# Mutating a nanobody against Immunity protein 7

The target is Immunity protein 7: MLAELLTEIERQDEGDGREPLVSLELFFEDNDDHGSIGGNLSEHPGVPAFYATLRRVRDRADVTDVLVGISVVPGGGEWPFSDRVQVVTSAPAGDVHAWVAELVPDSVAQKARAVTVWWG

The starting nanobody, numbered sequentially rather than by an antibody scheme: QLQLVESGGGLVQAGGSLRLSCTASGSPHNMGWFRQGPGKEREFVAYITSNGLRTYYADSVKGRFTISRDNAKNTLYLQMNSLKSEDTAVYYCAAPVNPIDGGRVWGKGTRVTVSS

Here is the predicted structure of the unmutated complex.
Amino acid sequence: MLAELLTEIERQDEGDGREPLVSLELFFEDNDDHGSIGGNLSEHPGVPAFYATLRRVRDRADVTDVLVGISVVPGGGEWPFSDRVQVVTSAPAGDVHAWVAELVPDSVAQKARAVTVWWG
Amino acid sequence: QLQLVESGGGLVQAGGSLRLSCTASGSPHNMGWFRQGPGKEREFVAYITSNGLRTYYADSVKGRFTISRDNAKNTLYLQMNSLKSEDTAVYYCAAPVNPIDGGRVWGKGTRVTVSS
Repeated sequence: MLAELLTEIERQDEGDGREPLVSLELFFEDNDDHGSIGGNLSEHPGVPAFYATLRRVRDRADVTDVLVGISVVPGGGEWPFSDRVQVVTSAPAGDVHAWVAELVPDSVAQKARAVTVWWG
Repeated sequence: QLQLVESGGGLVQAGGSLRLSCTASGSPHNMGWFRQGPGKEREFVAYITSNGLRTYYADSVKGRFTISRDNAKNTLYLQMNSLKSEDTAVYYCAAPVNPIDGGRVWGKGTRVTVSS
């Protein structure tokens, strides 16, 4: 649902340079672009594997939400790129790292009330 | 702390070529090129992953521009071929400051002018 994703990205643009944060459904539904997330991975687990794993993380009782950060919007009908996911949780970064280990993140670290999972 | 310095811009006739460079003061992760034409908002041009395995291009530059990087030199390149007047812009190099913070560092830009 690229059009809905682009509309939400534009809605969040307040001109202050903050990267938009979108739902798993907005980013992943109809997304078949393996470069849109985890594009640095030499053995990419597949976009469906990202979606399934991140949904399981979101379904945990100790997780409030899982949001996808938008790093680049290329235009021309292409899918936006994401370098990171924010897991809104009180769980420590080590636990979150274990939950997403199959996605082979490059970095997992806590900031405030969220844990950021980074590919890049 | 990370600093990005672009070079290689100039005046070129339509159909010509230029190669832009961006030297980083450290070891950035993913990197990209953006541009801002006269009276326009800054727009995406090209993006390359930290290990160089994946590249993305704006539709307007596909087939004409090639992004690459040399990680031993902490340098990002943009080879621009078949230049058009629409490519006239200030070109900016960008990289994430910190994967946790989500912010970007921008270079000061290098000007490209394509004359017809």

All structures and outcomes here are computed predictions, assessed at the binding interface, rather than measurements.

## Round 1: N30H and D101E

The binder's N30 hydrogen-bonds to target D83, and its D101 forms a salt bridge with target K111. What do N30H and D101E do?

They give an expected weaker binder, so the starting design remains the parent sequence. No reliable pose emerges. Glutamate preserves the charge, which casts some suspicion on the bulkier histidine.

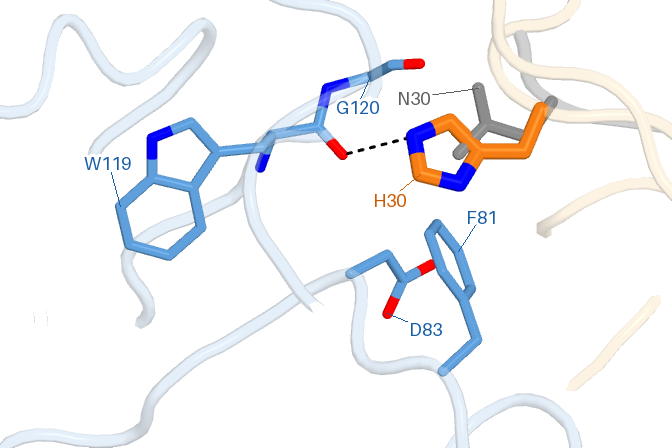
N30H near target D83 and G120, with the old side chain gray, the new one orange and target residues blue. The close-ups each come from a single predicted structure, whose polar contacts are dashed; a bond that most other predictions lack is treated as absent in the text.

## Round 2: R54Y and N98D

Binder R54 lies against target H34, G35 and G39, while binder N98 has no steady partner. How do R54Y and N98D fare?

A weaker binder is expected, and its placement is uncertain. Tyrosine may be unable to reproduce arginine's hydrogen bond to the target's H34 backbone.

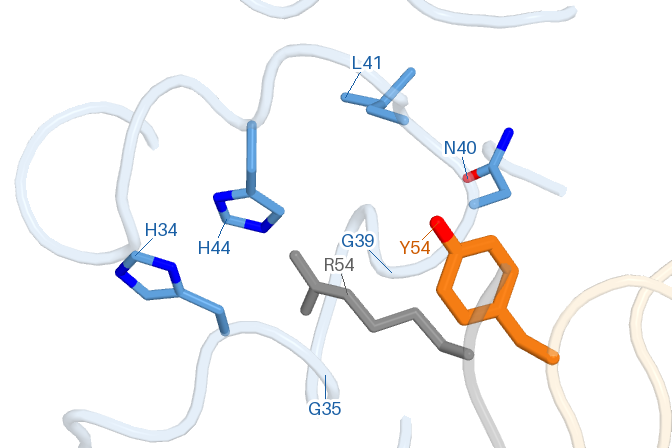
R54Y beside target H34, G35 and G39.

## Round 3: T49I, S50R and D101W

Binder T49 rests on target G39 and N40, S50 bonds to the target's G120 backbone, and D101 pairs with target K111. What follows from T49I, S50R and D101W?

This design is expected to be a stronger binder and becomes the parent sequence. I49 adds target F81 to its contacts, R50 meets target N40 through packing and a backbone hydrogen bond, and W101's backbone bonds to target K111. Binder N30 also switches from target D83 to N40. Nonpolar packing on the phenylalanine and a richer polar network plausibly help, though no mutation can be credited alone.

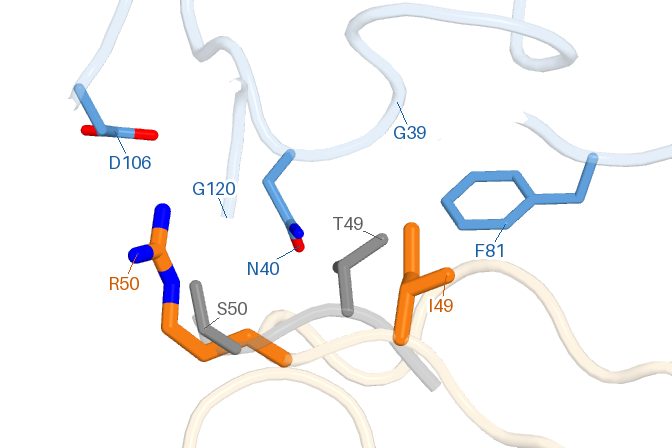
T49I and S50R near target G39, N40 and F81.

## Round 4: N30F, R54K and P99N

Binder N30 now bonds to target N40, R54 pairs with target D33, and P99 sits on target S107 and W118. Where do N30F, R54K and P99N lead?

The prediction is a far weaker binder, without a dependable pose. Phenylalanine cannot supply asparagine's hydrogen bond, which may be part of the cause.

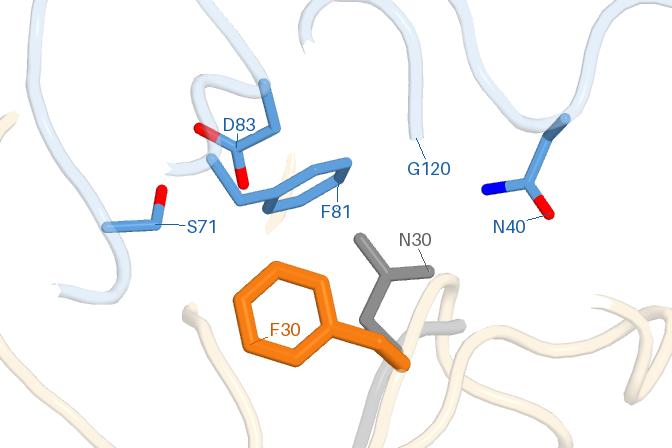
N30F laid onto the parent's pose, near target N40, F81 and D83.

## Round 5: Y47V, R50H and Y56W

The binder's Y47 and Y56 both cover target V72 and F81, and its R50 holds target N40. What happens with Y47V, R50H and Y56W?

The variant is expected to be a much weaker binder, and it docks differently. W56 gains a hydrogen bond to target E78, but V47 only grazes target V72 and H50 moves to target G120. The lost packing probably outweighs the new bonds.

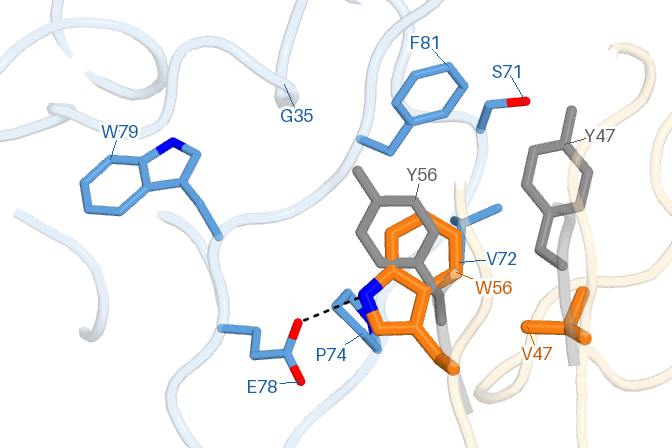
Y56W and Y47V around target V72, P74, E78 and F81.

## Round 6: R50S and P99G

With binder R50 on target N40 and binder P99 on target S107 and W118, what comes of R50S and P99G?

The result is a predicted weaker binder. The pose shifts, S50 bonds to the target's G120 backbone, and G99 makes little contact. Binder N30 returns from target N40 to D83, suggesting that the network formed in round 3 has loosened.

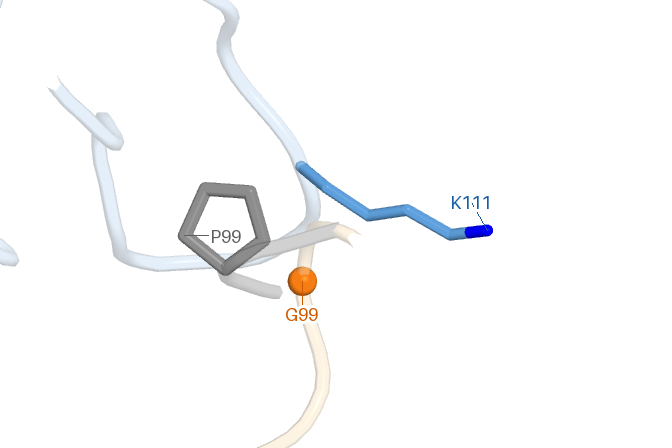
P99G near target K111, with the old binder laid onto the new pose.

## Round 7: N30R and G102M

Binder N30 bonds to target N40, whereas binder G102 just brushes target K111. How do the longer side chains of N30R and G102M do?

A far weaker binder is expected. Crowding is conceivable at either site, but there is no trustworthy pose to show it.

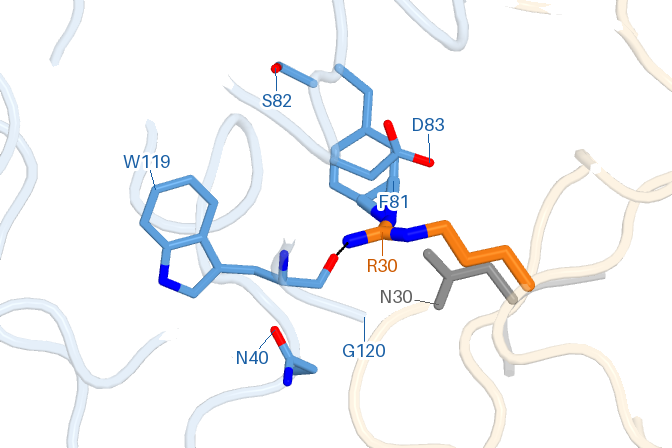
N30R among target N40, F81 and D83.

## Round 8: Y47V and G102Y

The binder's Y47 leans on target V72 and F81, and its G102 hardly reaches target K111. What if Y47V removes one ring while G102Y adds another?

This pair is expected to make a much weaker binder, with no settled placement. Both designs containing V47 fare poorly, hinting that valine is too short for this hydrophobic patch.

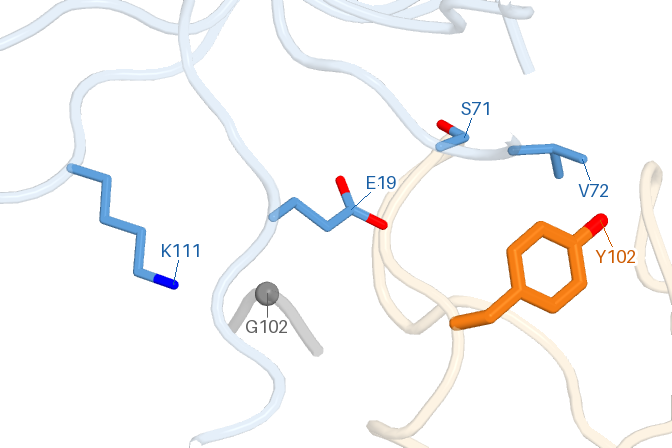
G102Y laid onto the parent's pose, near target E19, S71, V72 and K111.

## Round 9: H29S and P99E

Binder H29 contacts target W118 and G120, and binder P99 contacts target S107 and W118. What is the effect of H29S and P99E?

A far stronger binder is expected, and this becomes the parent sequence. S29 keeps both contacts and hydrogen-bonds to the target's G120 backbone, as binder R50 now does too. E99 only skims target K111, so a salt bridge is an unlikely explanation, but its neighbor N98 gains a bond to target S107. A smaller residue at 29 and the loss of proline's constraint may let the loops settle better.

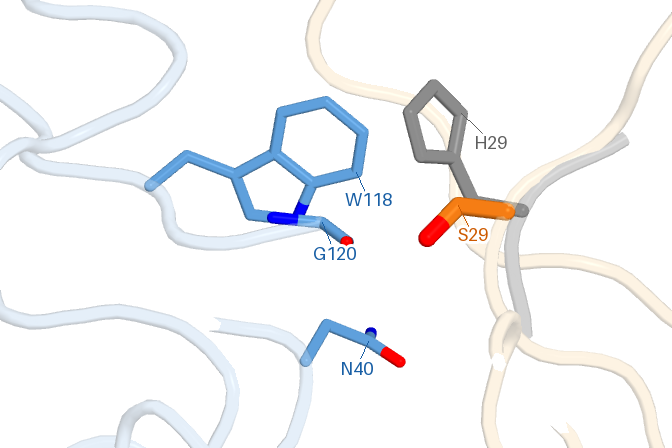
H29S beside target N40, W118 and G120.

## Round 10: R50H and G102N

Binder R50 now bridges target N40 and G120, while G102's backbone bonds to target E19. What do R50H and G102N bring?

They yield a much weaker binder in the prediction. N102 engages target R18, E19 and L21, but H50 scarcely meets the target, and binder N30 lets go of target N40. The added contacts apparently cannot compensate.

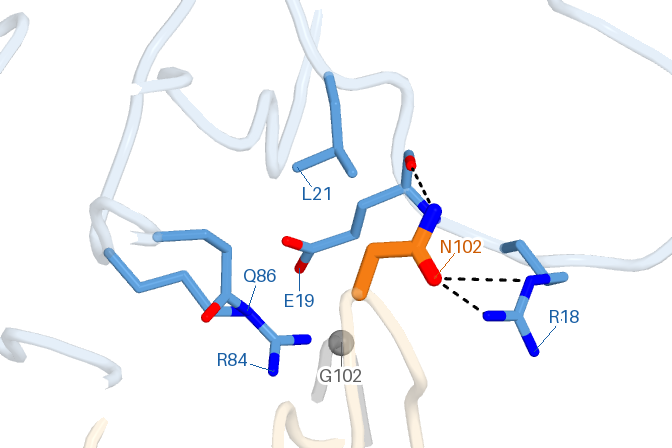
G102N near target R18, E19 and L21.

## Round 11: S29H, N51S and V97S

Binder S29 bonds to target G120, N51 to target G39 and N40, and V97 to target R84. How do S29H, N51S and V97S turn out?

The design is expected to be a far weaker binder. In a shifted pose, S97 retains its backbone bond, but H29 and S51 lose their hydrogen bonds, making them the likelier causes.

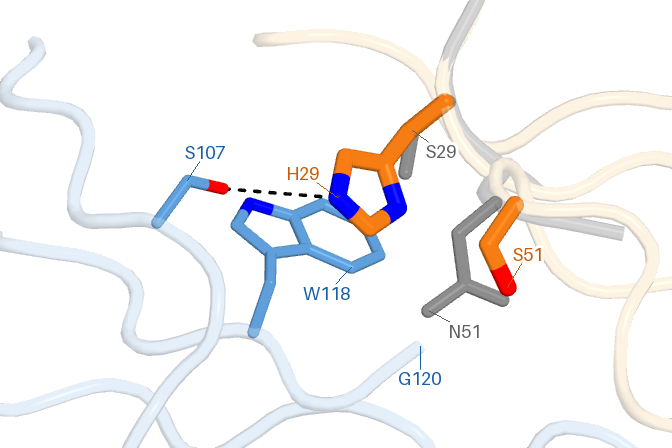
S29H and N51S near target S107, W118 and G120, with the old binder laid onto the new pose.

## Round 12: R50K, P96L and R104T

Binder R50 spans target N40 and G120, P96 lightly touches target D83, R84 and W118, and R104 bonds to the target's S71 backbone. What about R50K, P96L and R104T?

A much weaker binder is predicted, and no pose is convincing. Lysine keeps the charge but lacks arginine's branched hydrogen-bonding group, one possible cause among several.

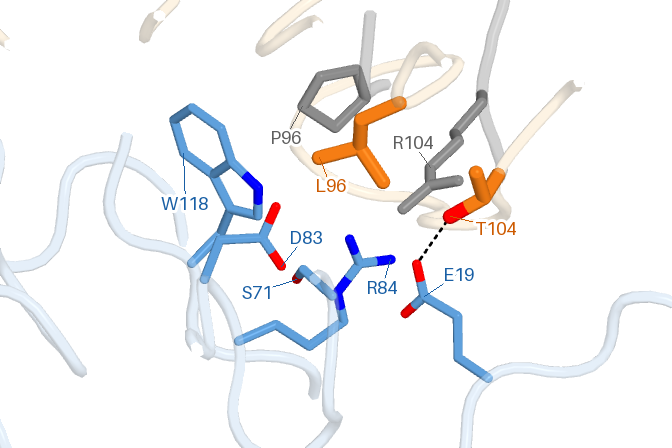
P96L and R104T near target S71, D83, R84 and W118.

## Round 13: Y56I and G103R

The binder's Y56 lies on target P74 and F81, and its G103 grazes target R84. Do Y56I and G103R help or hurt?

They hurt, giving an expected far weaker binder. I56 still covers the patch and R103 finds no steady partner, so local contacts explain little. The cost may be indirect, since binder S29 and N30 lose their bonds to target G120 and N40.

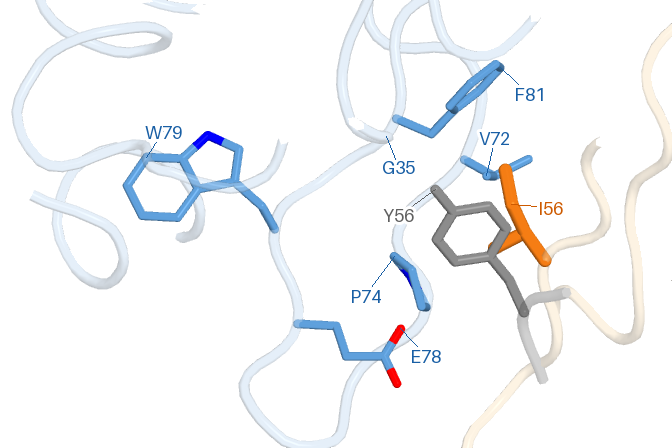
Y56I beside target V72, P74 and F81.

## Round 14: S29I, V97Y and R104S

Binder S29, V97 and R104 hydrogen-bond to target G120, R84 and S71, respectively. What changes with S29I, V97Y and R104S?

The expectation is a much weaker binder, which cannot be placed reliably. Isoleucine lacks a hydroxyl and serine lacks arginine's reach, so two bonds to the target backbone may be lost.

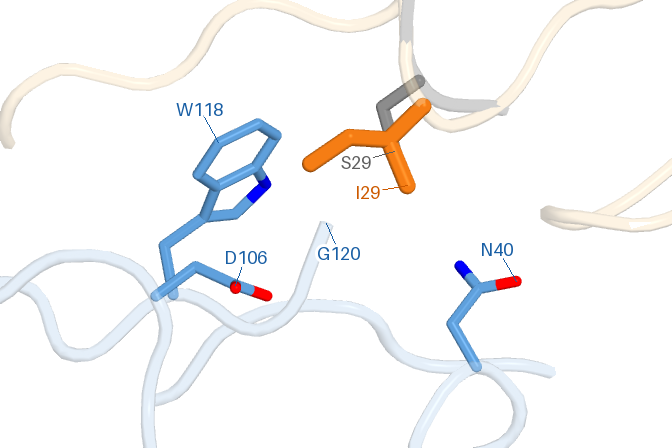
S29I laid onto the parent's pose, near target W118 and G120.

## Round 15: N30I and R50N

Binder N30 and R50 both bond to target N40. How does the design respond to N30I and R50N?

It is expected to be a far weaker binder, with no clear pose. A nonpolar residue at 30 and a shorter one at 50 plausibly disrupt the same polar network.

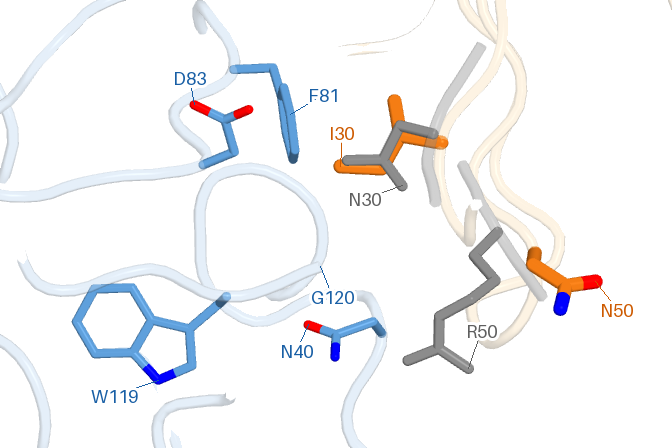
N30I and R50N around target N40, F81 and G120.

## Round 16: N98F and R104K

Binder N98 bonds to target S107 and K111, and binder R104 to the target's S71 backbone. Where do N98F and R104K leave the design?

It is predicted to be a weaker binder. K104 preserves its bond, while F98 spreads over a surface including target A109, T116 and W118 but loses both hydrogen bonds. Broader packing seems a poor exchange here.

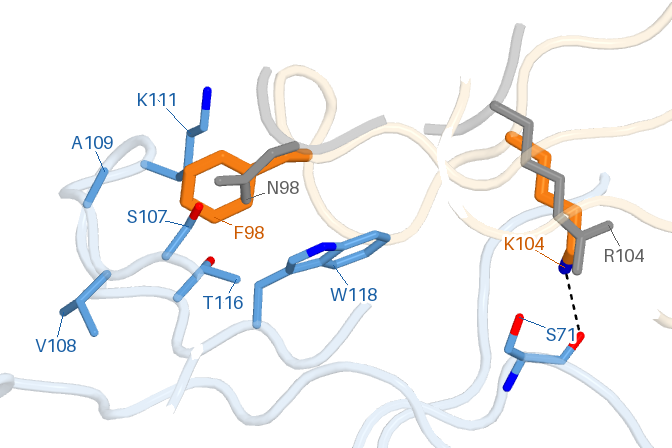
N98F and R104K near target S71, S107, K111 and W118.

## Round 17: R50Q and W101Y

Binder R50 links target N40 and G120, and binder W101 rests on target Q86. What results from R50Q and W101Y?

A much weaker binder is expected. Y101's backbone bonds to target Q86, but Q50 merely touches target G120. As in earlier rounds, losing the hold on target N40 is a likely reason.

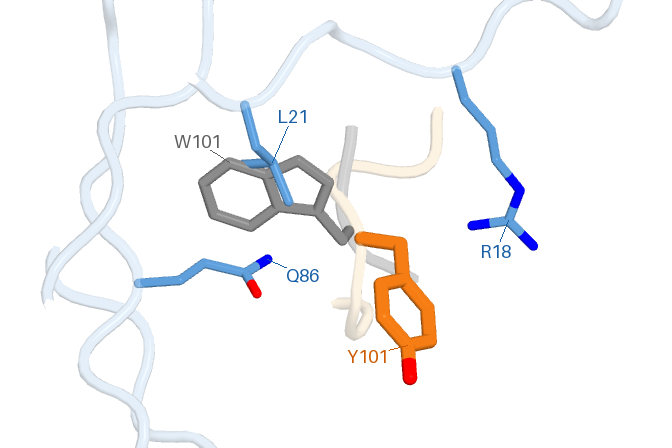
W101Y near target R18, L21 and Q86, with the old binder laid onto the new pose.

## Round 18: N98S and E99D

Binder N98 bonds to target S107 and K111, while binder E99 barely reaches that lysine. What does shortening both, with N98S and E99D, do?

It makes for a predicted far weaker binder. D99 remains marginal, and S98 keeps only its packing against target W118. The missing hydrogen bonds probably matter, as in round 16.

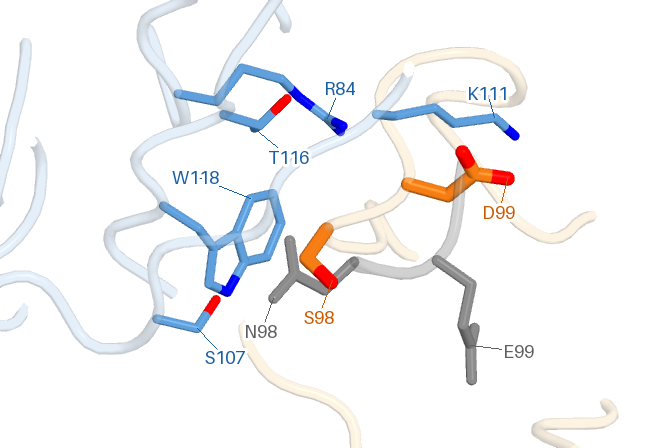
N98S and E99D near target S107, K111 and W118.

## What the predictions favor

The best design comes from round 9 and carries H29S, T49I, S50R, P99E and D101W. It has a confidently modelled interface and is expected to be a far stronger binder than the start.

Its sequence is: QLQLVESGGGLVQAGGSLRLSCTASGSPSNMGWFRQGPGKEREFVAYIIRNGLRTYYADSVKGRFTISRDNAKNTLYLQMNSLKSEDTAVYYCAAPVNEIWGGRVWGKGTRVTVSS

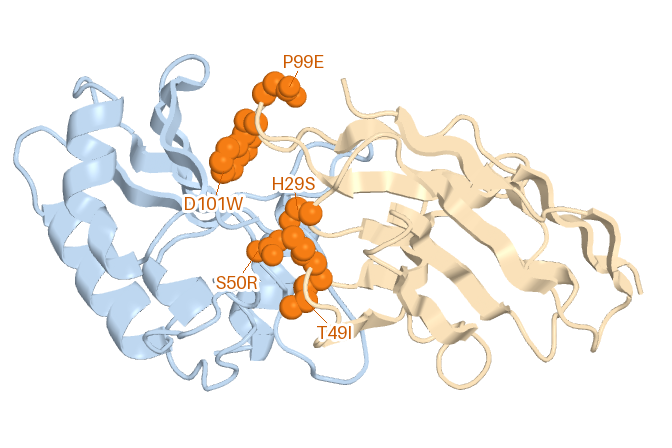
The final complex, with the target pale blue, the binder pale orange and side chains that differ from the start as orange spheres.

Because mutations always come in groups, preferences at single positions are inferences. The predictions favor a polar network around target G39, N40 and G120, supplied by a small hydroxyl-bearing residue at binder position 29, asparagines at 30 and 51, and arginine at 50. The target's hydrophobic V72, P74 and F81 suit the binder's aromatic F44, Y47 and Y56, with nonpolar I49 alongside.

At binder position 98, asparagine's hydrogen bonds appear preferable to packing alone. A long, basic side chain at 104 reaches the target's S71 backbone, and binder R54 and K62 complement target D33 and E78.

The predictions disfavor designs that put bulky or nonpolar residues at binder position 30, shrink Y47, or replace R50 or N98. New contacts elsewhere do not appear to repay broken hydrogen bonds around target N40.